# Designing a minibinder for a Flavobacterium SRPBCC protein

The target was an SRPBCC domain-containing protein from Flavobacterium.

Target sequence: MDISEKEPLIYDLALDAPIQKVWQAISDKDKMVQWYFPMMEDFKPQVGFVTQFDVVHPESGNHYQHKWTVTEALDQRKLSYEWNYPDYPGNGLLTFELEPNGDKTHLKLTFKALESFEPQKYPELSMANFNEGWTYFTNALADFVNKQ

Starting binder: MEEEIKLSFWDKIFLVLKAYRELRKYKKDLRGLSDTMRVGNYVLEVYFDEKGNPFFKLRREDEDE

Predicted starting complex, target first:
């Protein structure tokens, strides 16, 4: 495991939306395609559910096929799935944890490497690059759920 | 002369995601669709084949005539 992969990435969001709306945003495919990955084909918050979709980098042409495997799904509380790229080394764990904040929601996103993405060989899969990705997606999620 | 912007690896991916979402929002059938979108000094070319598979290519405007 590379030293940069030893610490998880953690994001805390105060979302101006009720927990049911936030849960739908992260677990319903028809919502997820609106803020997350529009090329997603299917998603179910059920342990053992597997989905794959491709993201092709528009400059390099490299295929970043995403494979997700749901490992935890507690309605309106917690959603976790493994995150890897079949054509690349590595395996990550993405976890969403939701808590009530009055009539609104606190969301904690955690991403950690379970197996090294070999960032020295594949710098685009470094934790620094994952941090950029999660910063973008957490902002997109907040914008999506905070709009009336 | 347009202001030059610097796009990271992920910025270029995000352009694809944003473009895809916008096209999907407004079009029922994307098969055969061709479009271009400008972001600073970059042009994002979009094409959907007869099966609906997307192809995105990002180029710098000042590198093509």
């Amino acid at each position: 495991m590379d030293i940069s992969e030893k610490e998880p990435l953690i994001y805390d969001l105060a979302l101006d939306a009720p927990i049911q709306k936030v849960w739908q945003a992260i677990s319903d495919k028809d919502k997820m395609v609106q803020w997350y990955f529009p090329m997603m084909e299917d998603f179910k918050p059920q342990v053992g559910f597997v989905t794959q979709f491709d993201v092709v980098h528009p400059e390099s042409g490299n295929h970043y096929q995403h494979k997700w495997t749901v490992t935890e799904a507690l309605d309106q509380r917690k959603l976790s799935y493994e995150w890897n790229y079949p054509d690349y080394p590595g395996n990550g764990l993405l976890t969403f944890e939701l808590e009530p904040n009055g009539d609104k929601t606190h969301l904690k996103l955690t991403f950690k490497a379970l197996e090294s993405f070999e960032p020295q060989k594949y710098p685009e899969l470094s934790m620094a690059n994952f941090n950029e990705g999660w910063t973008y997606f957490t902002n997109a999620l907040a914008d999506f759920v905070n709009k009336q | 002369m347009e202001e030059e912007i610097k796009l990271s690896f992920w910025d270029k991916i995000f352009l694809v995601l944003k473009a895809y979402r916008e096209l999907r929002k407004y079009k029922k059938d994307l098969r055969g669709l061709s479009d271009t979108m400008r972001v600073g000094n970059y042009v994002l070319e979009v094409y959907f084949d007869e099966k609906g598979n997307p192809f995105f290519k990002l180029r710098r405007e000042d590198e093509d005539e």

Every structure and binding outcome here came from computation, and none was measured.

## 1. L17K

In the L17K variant, predicted recognition of the target was far poorer. L17, on the binder's first helix, had nestled against target F37, P38, M39 and F137. With lysine there, the binder could not be placed reliably, probably because burying a charge in that oily patch was too costly.

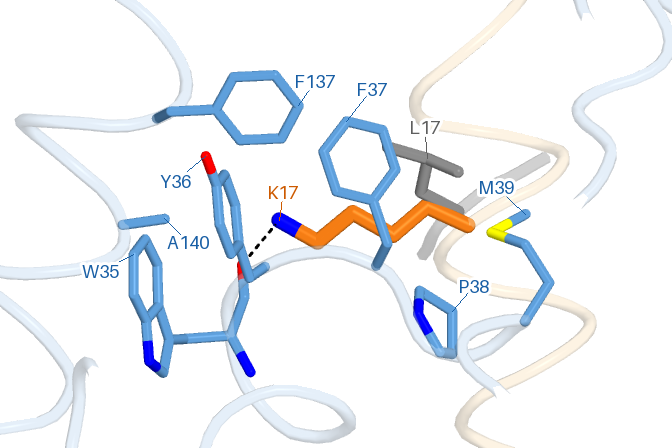
L17K near target F37, P38, M39 and F137, with the old side chain gray, the new one orange and target residues blue. Dashes in these pictures mark polar contacts in a single prediction; the text counts only contacts that most of the models share.

## 2. L58F

L58F appeared to impair predicted binding. On the binder's third strand, both leucine and phenylalanine touched target P58 and made a backbone hydrogen bond with it. The ring found no new partner, and binder R24 lost its hydrogen bond to the backbone of target P38.

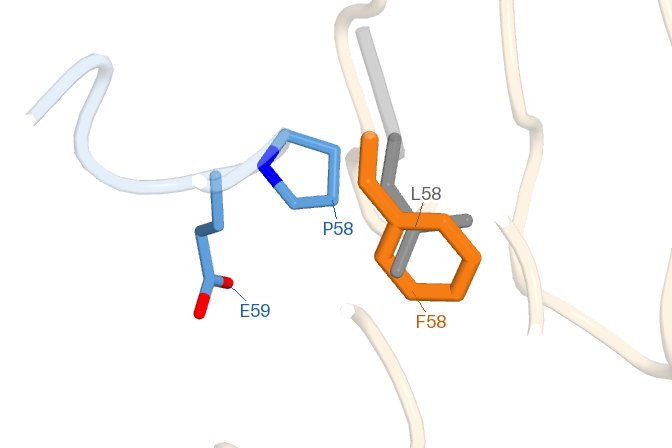
L58F beside target P58 and E59.

## 3. I13F+F14I+R21Y

Of the running best and the I13F+F14I+R21Y variant, the better predicted binder was the running best. Along the first helix, F13 added target F37 to its neighbors V55 and H57, while I14 kept target Y136 but lost G133. Y21 retained arginine's hydrogen bonds to the backbone of target W35 and Y36, but dropped the one to Y136. No single replacement could be blamed.

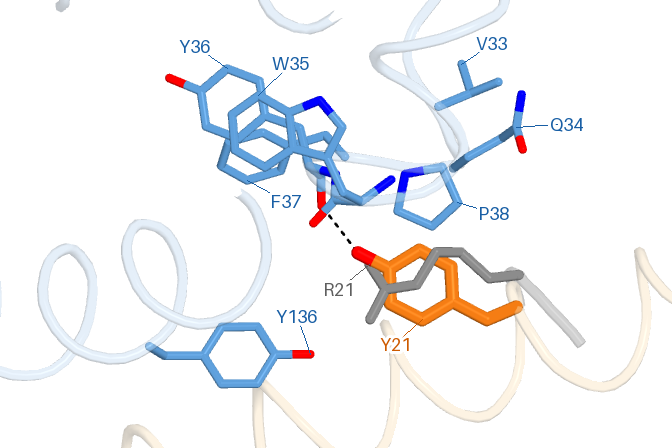
R21Y among target W35, Y36, P38 and Y136.

## 4. R21M

When R21M was introduced into the running best, modelled binding held steady. Methionine gave up arginine's hydrogen bonds to target W35, Y36 and Y136, and lay against Q34, W35 and P38. Either those bonds were worth little or nonpolar contact made up for them.

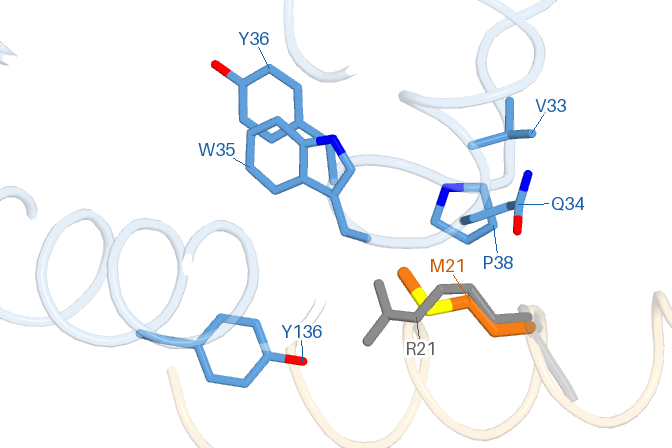
R21M near target Q34, W35, P38 and Y136.

## 5. V16M

Against the target, the V16M variant was predicted to perform better than the running best. Both residues at this first-helix position touched target P58, but the longer, flexible methionine may have fitted around the proline more fully. Binder D11 also gained a hydrogen bond to target Y136 and binder F14 reached target F137, though binder K12 slipped off P58. V16M was carried forward.

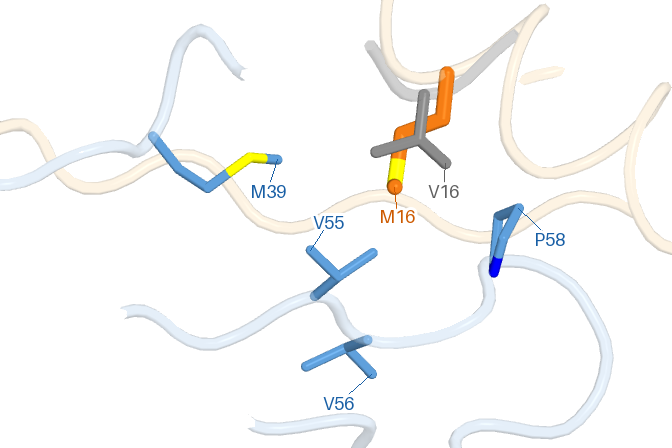
V16M near target M39, V55, V56 and P58.

## 6. K18Q

The predicted effect of K18Q on binding was essentially null. Neither lysine nor glutamine at this first-helix position made lasting contact with the target, which probably explained the tolerance. Elsewhere, binder R21 replaced D11 as the hydrogen-bond partner of target Y136.

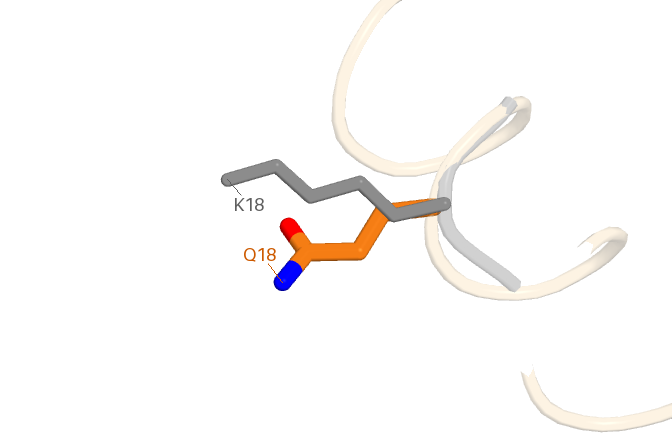
K18Q, with no target residue near enough to be drawn.

## 7. K12H+Y20A+K57G

In the K12H+Y20A+K57G variant, computed recognition was much poorer, and no trustworthy binding arrangement emerged. Binder K12 had formed a salt bridge with target E59, Y20 had covered target P38 and M39, and K57, on the third strand, had only grazed target P58. A lost charge pair, a missing ring or a strand loosened by glycine could each have contributed.

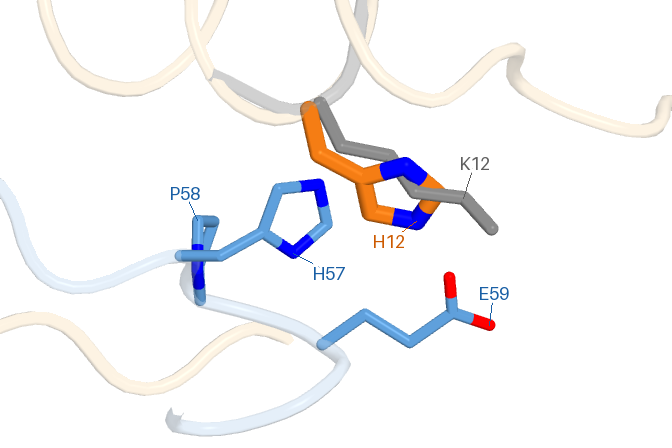
K12H beside target H57, P58 and E59.

## 8. F9I+Y20R+L58E

F9I+Y20R+L58E appeared to impair predicted binding severely, leaving the binder's position uncertain. Binder F9 had rested against target H57, Y64 and E124, Y20 against P38 and M39, and L58 against P58. Removing a ring while putting charges at largely nonpolar contacts plausibly did the damage. Both this candidate and the previous one lacked Y20, but neither isolated its role.

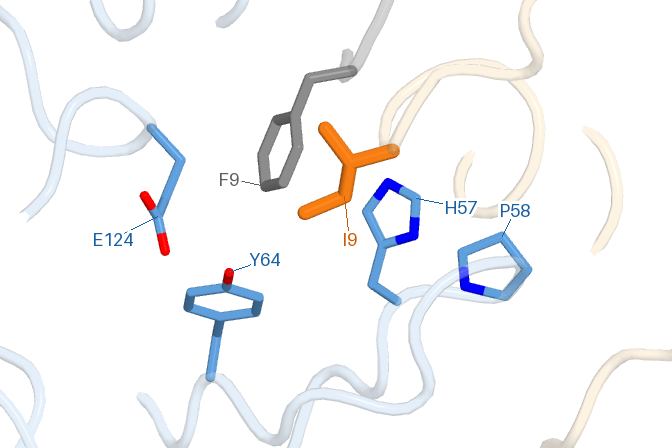
F9I near target H57, P58, Y64 and E124, with the variant laid onto the earlier design's pose.

## 9. M16A

Between the running best and the M16A variant, the running best was expected to bind better. Alanine still touched target P58, but offered it only a methyl group. Methionine had now outperformed both valine and alanine, suggesting that this position rewarded reach and nonpolar surface.

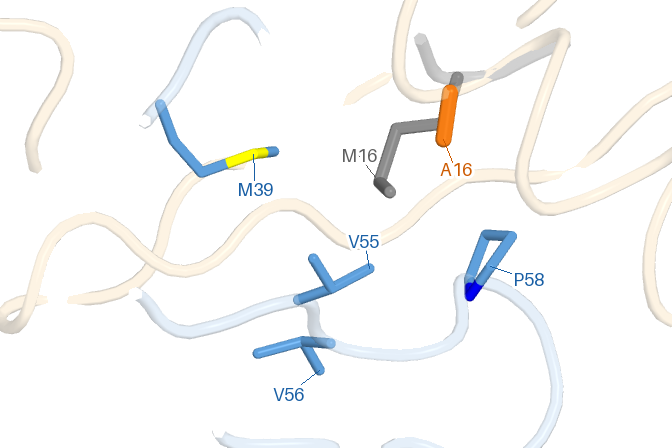
M16A near target V55, V56 and P58.

## 10. L44F

When L44F entered the running best, predicted binding declined. Leucine, on the binder's second strand, had only brushed target P58, whereas phenylalanine pressed against it. The contacts did not explain the decline.

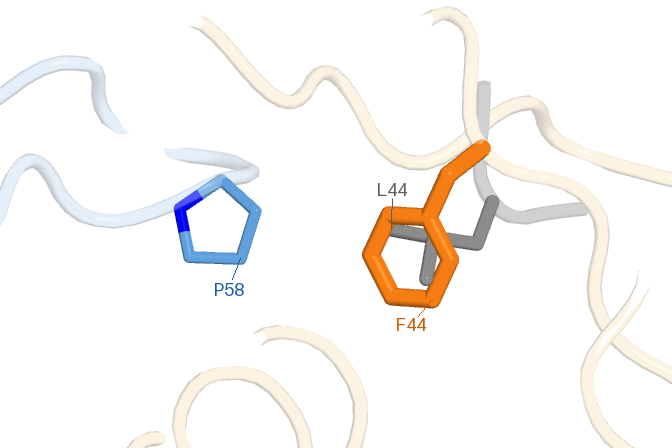
L44F beside target P58.

## 11. F9L+F14I+L17F

The F9L+F14I+L17F variant was predicted to perform worse than the running best. Binder L9 kept the backbone hydrogen bond to target H57 but lost Y64, and I14 lost target F137. F17 kept leucine's partners and added target V55, while binder Y20 came away from target M39. The added contact may not have offset the losses, but the replacements could not be judged separately.

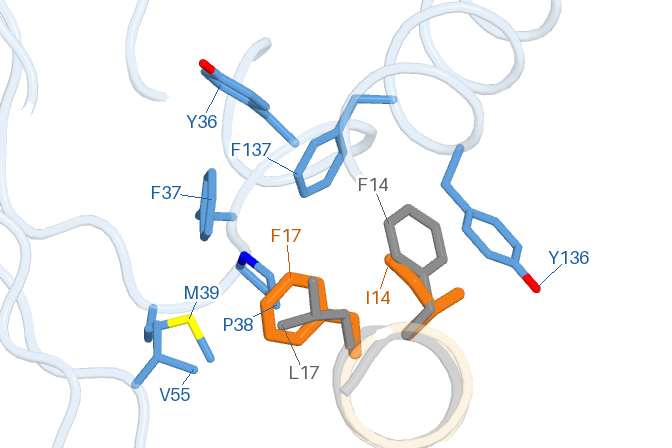
L17F and F14I near target F37, M39, V55, Y136 and F137.

## 12. K57H

The computed effect of K57H on binding was favorable. Like the lysine before it, histidine on the binder's third strand only skimmed target P58, so the contacts offered no explanation. K57H joined V16M in the running best.

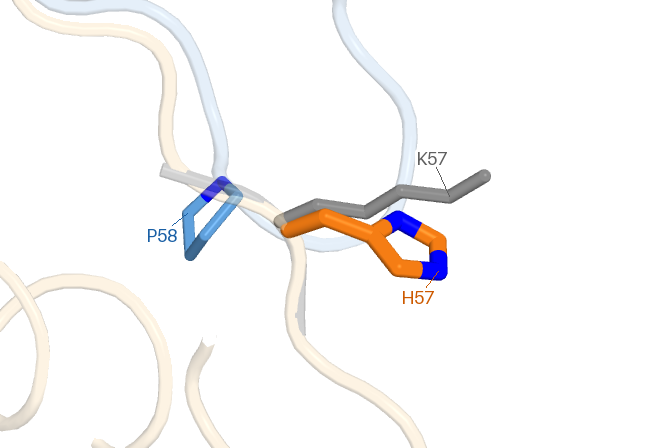
Binder replacement K57H near target P58.

## 13. D11G+R21I+Y42W

In the D11G+R21I+Y42W variant, predicted recognition was better. Glycine removed a negative charge that had sat close to the likewise negative target E132. Isoleucine gave up arginine's hydrogen bonds to the target backbone but stayed against Q34, W35 and P38. On the second strand, W42 just reached target E59, where tyrosine had made no lasting contact.

Binder I13 also settled against target V55, and binder K18 against target Y136. Relief of charge repulsion was a plausible contributor, but no replacement was tested alone. All three were carried forward.

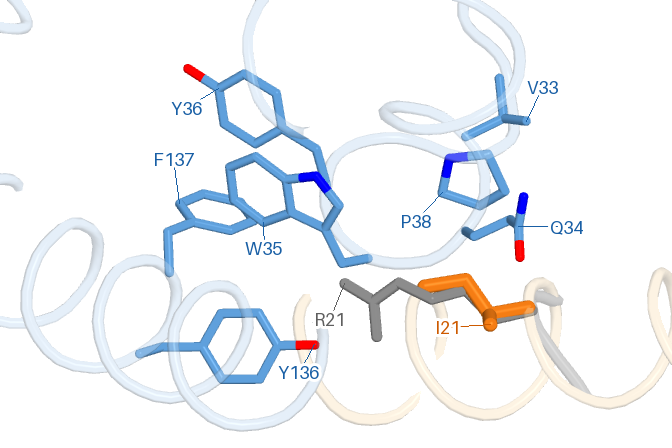
R21I among target Q34, W35, Y36 and P38.

## 14. F14I

F14I appeared to have little effect on modelled binding. The binder's phenylalanine had spanned target E132, G133, Y136 and F137, while isoleucine touched only Y136. The ring's broad footprint thus seemed dispensable. That cast suspicion on the other replacements in candidates 3 and 11, although those were built on earlier designs.

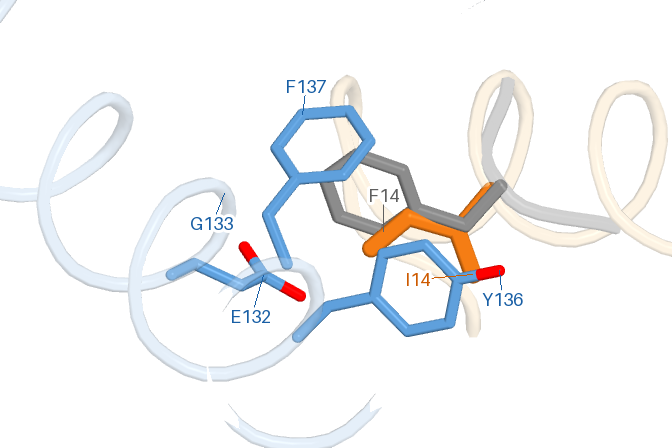
F14I beside target E132, G133, Y136 and F137.

## 15. F14K

Of the running best and the F14K variant, neither was clearly the better predicted binder. Lysine also kept only target Y136. Binder W10 picked up target Y136 and F137, perhaps compensating, while binder I13 lost target V55. Unlike position 17, this site accepted lysine, possibly because its charged tip could stay in water.

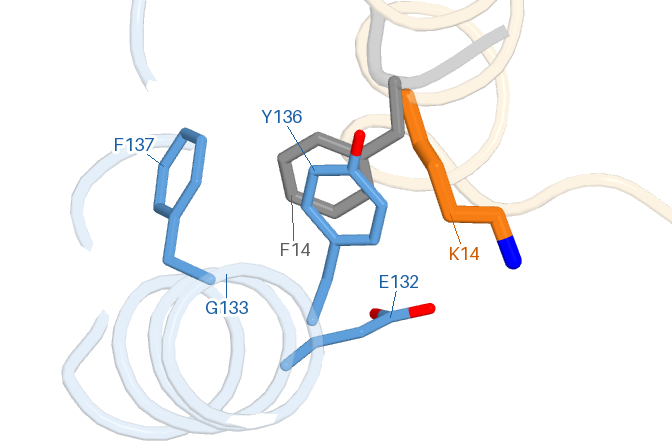
F14K beside target E132, G133, Y136 and F137.

## 16. H57Y

With H57Y introduced into the running best, predicted binding held steady. The binder's tyrosine, like its histidine, made only glancing contact with target P58. A ring may have suited this strand position better than lysine, though the contacts did not show why.

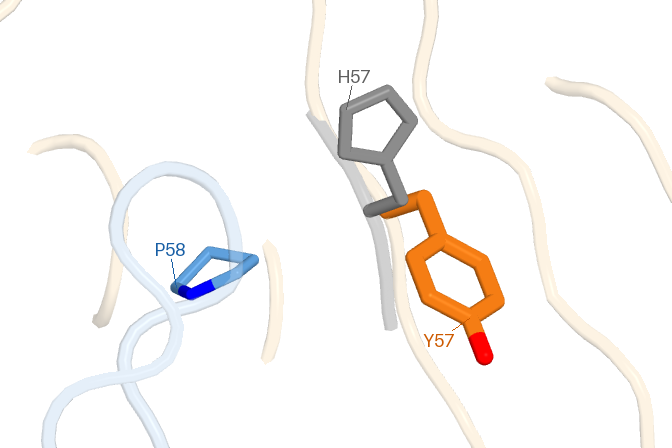
Binder replacement H57Y near target P58.

## 17. E22D

The E22D variant was predicted to perform on par with the running best. The replacement shortened a first-helix side chain while keeping its charge, and neither version engaged the target steadily. Binder K18 lost its contact with target Y136 at no apparent cost.

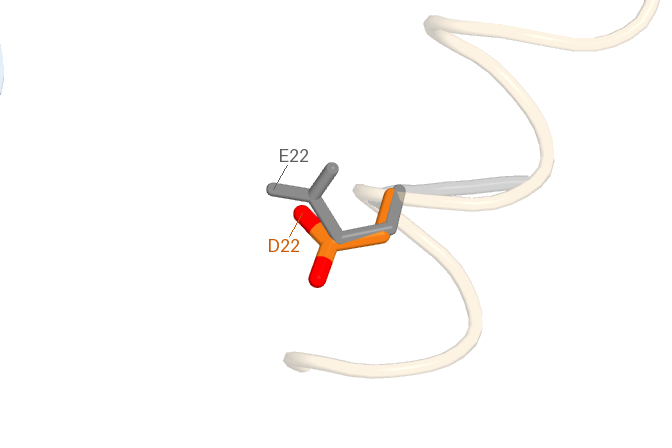
E22D, with no target residue near enough to be drawn.

## What the predictions favor

The best design overall was candidate 13, which carried D11G+V16M+R21I+Y42W+K57H. It had a confidently modelled interface and was predicted to bind far better than the starting design.

Final binder: MEEEIKLSFWGKIFLMLKAYIELRKYKKDLRGLSDTMRVGNWVLEVYFDEKGNPFFHLRREDEDE

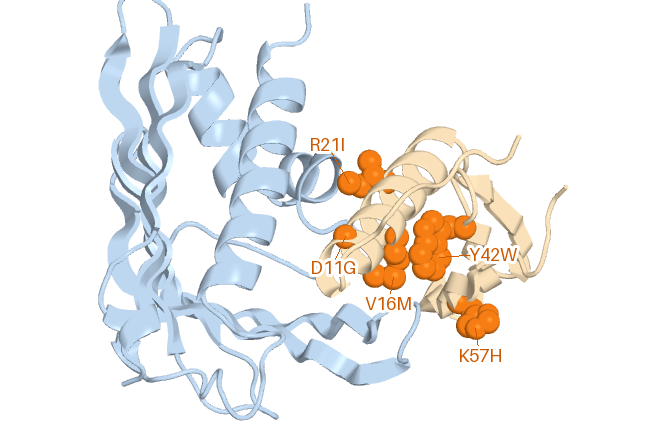
The final complex, with the target pale blue, the binder pale orange and side chains that differ from the start as orange spheres.

The predictions favored a binder that laid a mostly nonpolar helix face across the target. The clearest preferences were leucine over lysine at position 17, against target F37, P38, M39 and F137, and methionine over smaller residues at position 16, against target P58. On the third strand, leucine was preferred to phenylalanine at 58, and histidine or tyrosine was favored at 57.

Binder F9 against target H57 and Y64, I13 against V55 and H57, Y20 over P38 and M39, and K12 paired with E59 all looked worth keeping, though they were changed only in combinations. The final model also had hydrogen bonds from binder S8, W10 and R24 to target E132, E124 and P38, respectively, but those binder residues were never varied.

Position 21 accepted a nonpolar side chain in place of arginine, and positions 14, 18 and 22 tolerated the replacements tried singly. The predictions argued against a positive charge at 17, a short side chain at 16, phenylalanine at 44 or 58 and, more tentatively, an acidic residue next to target E132.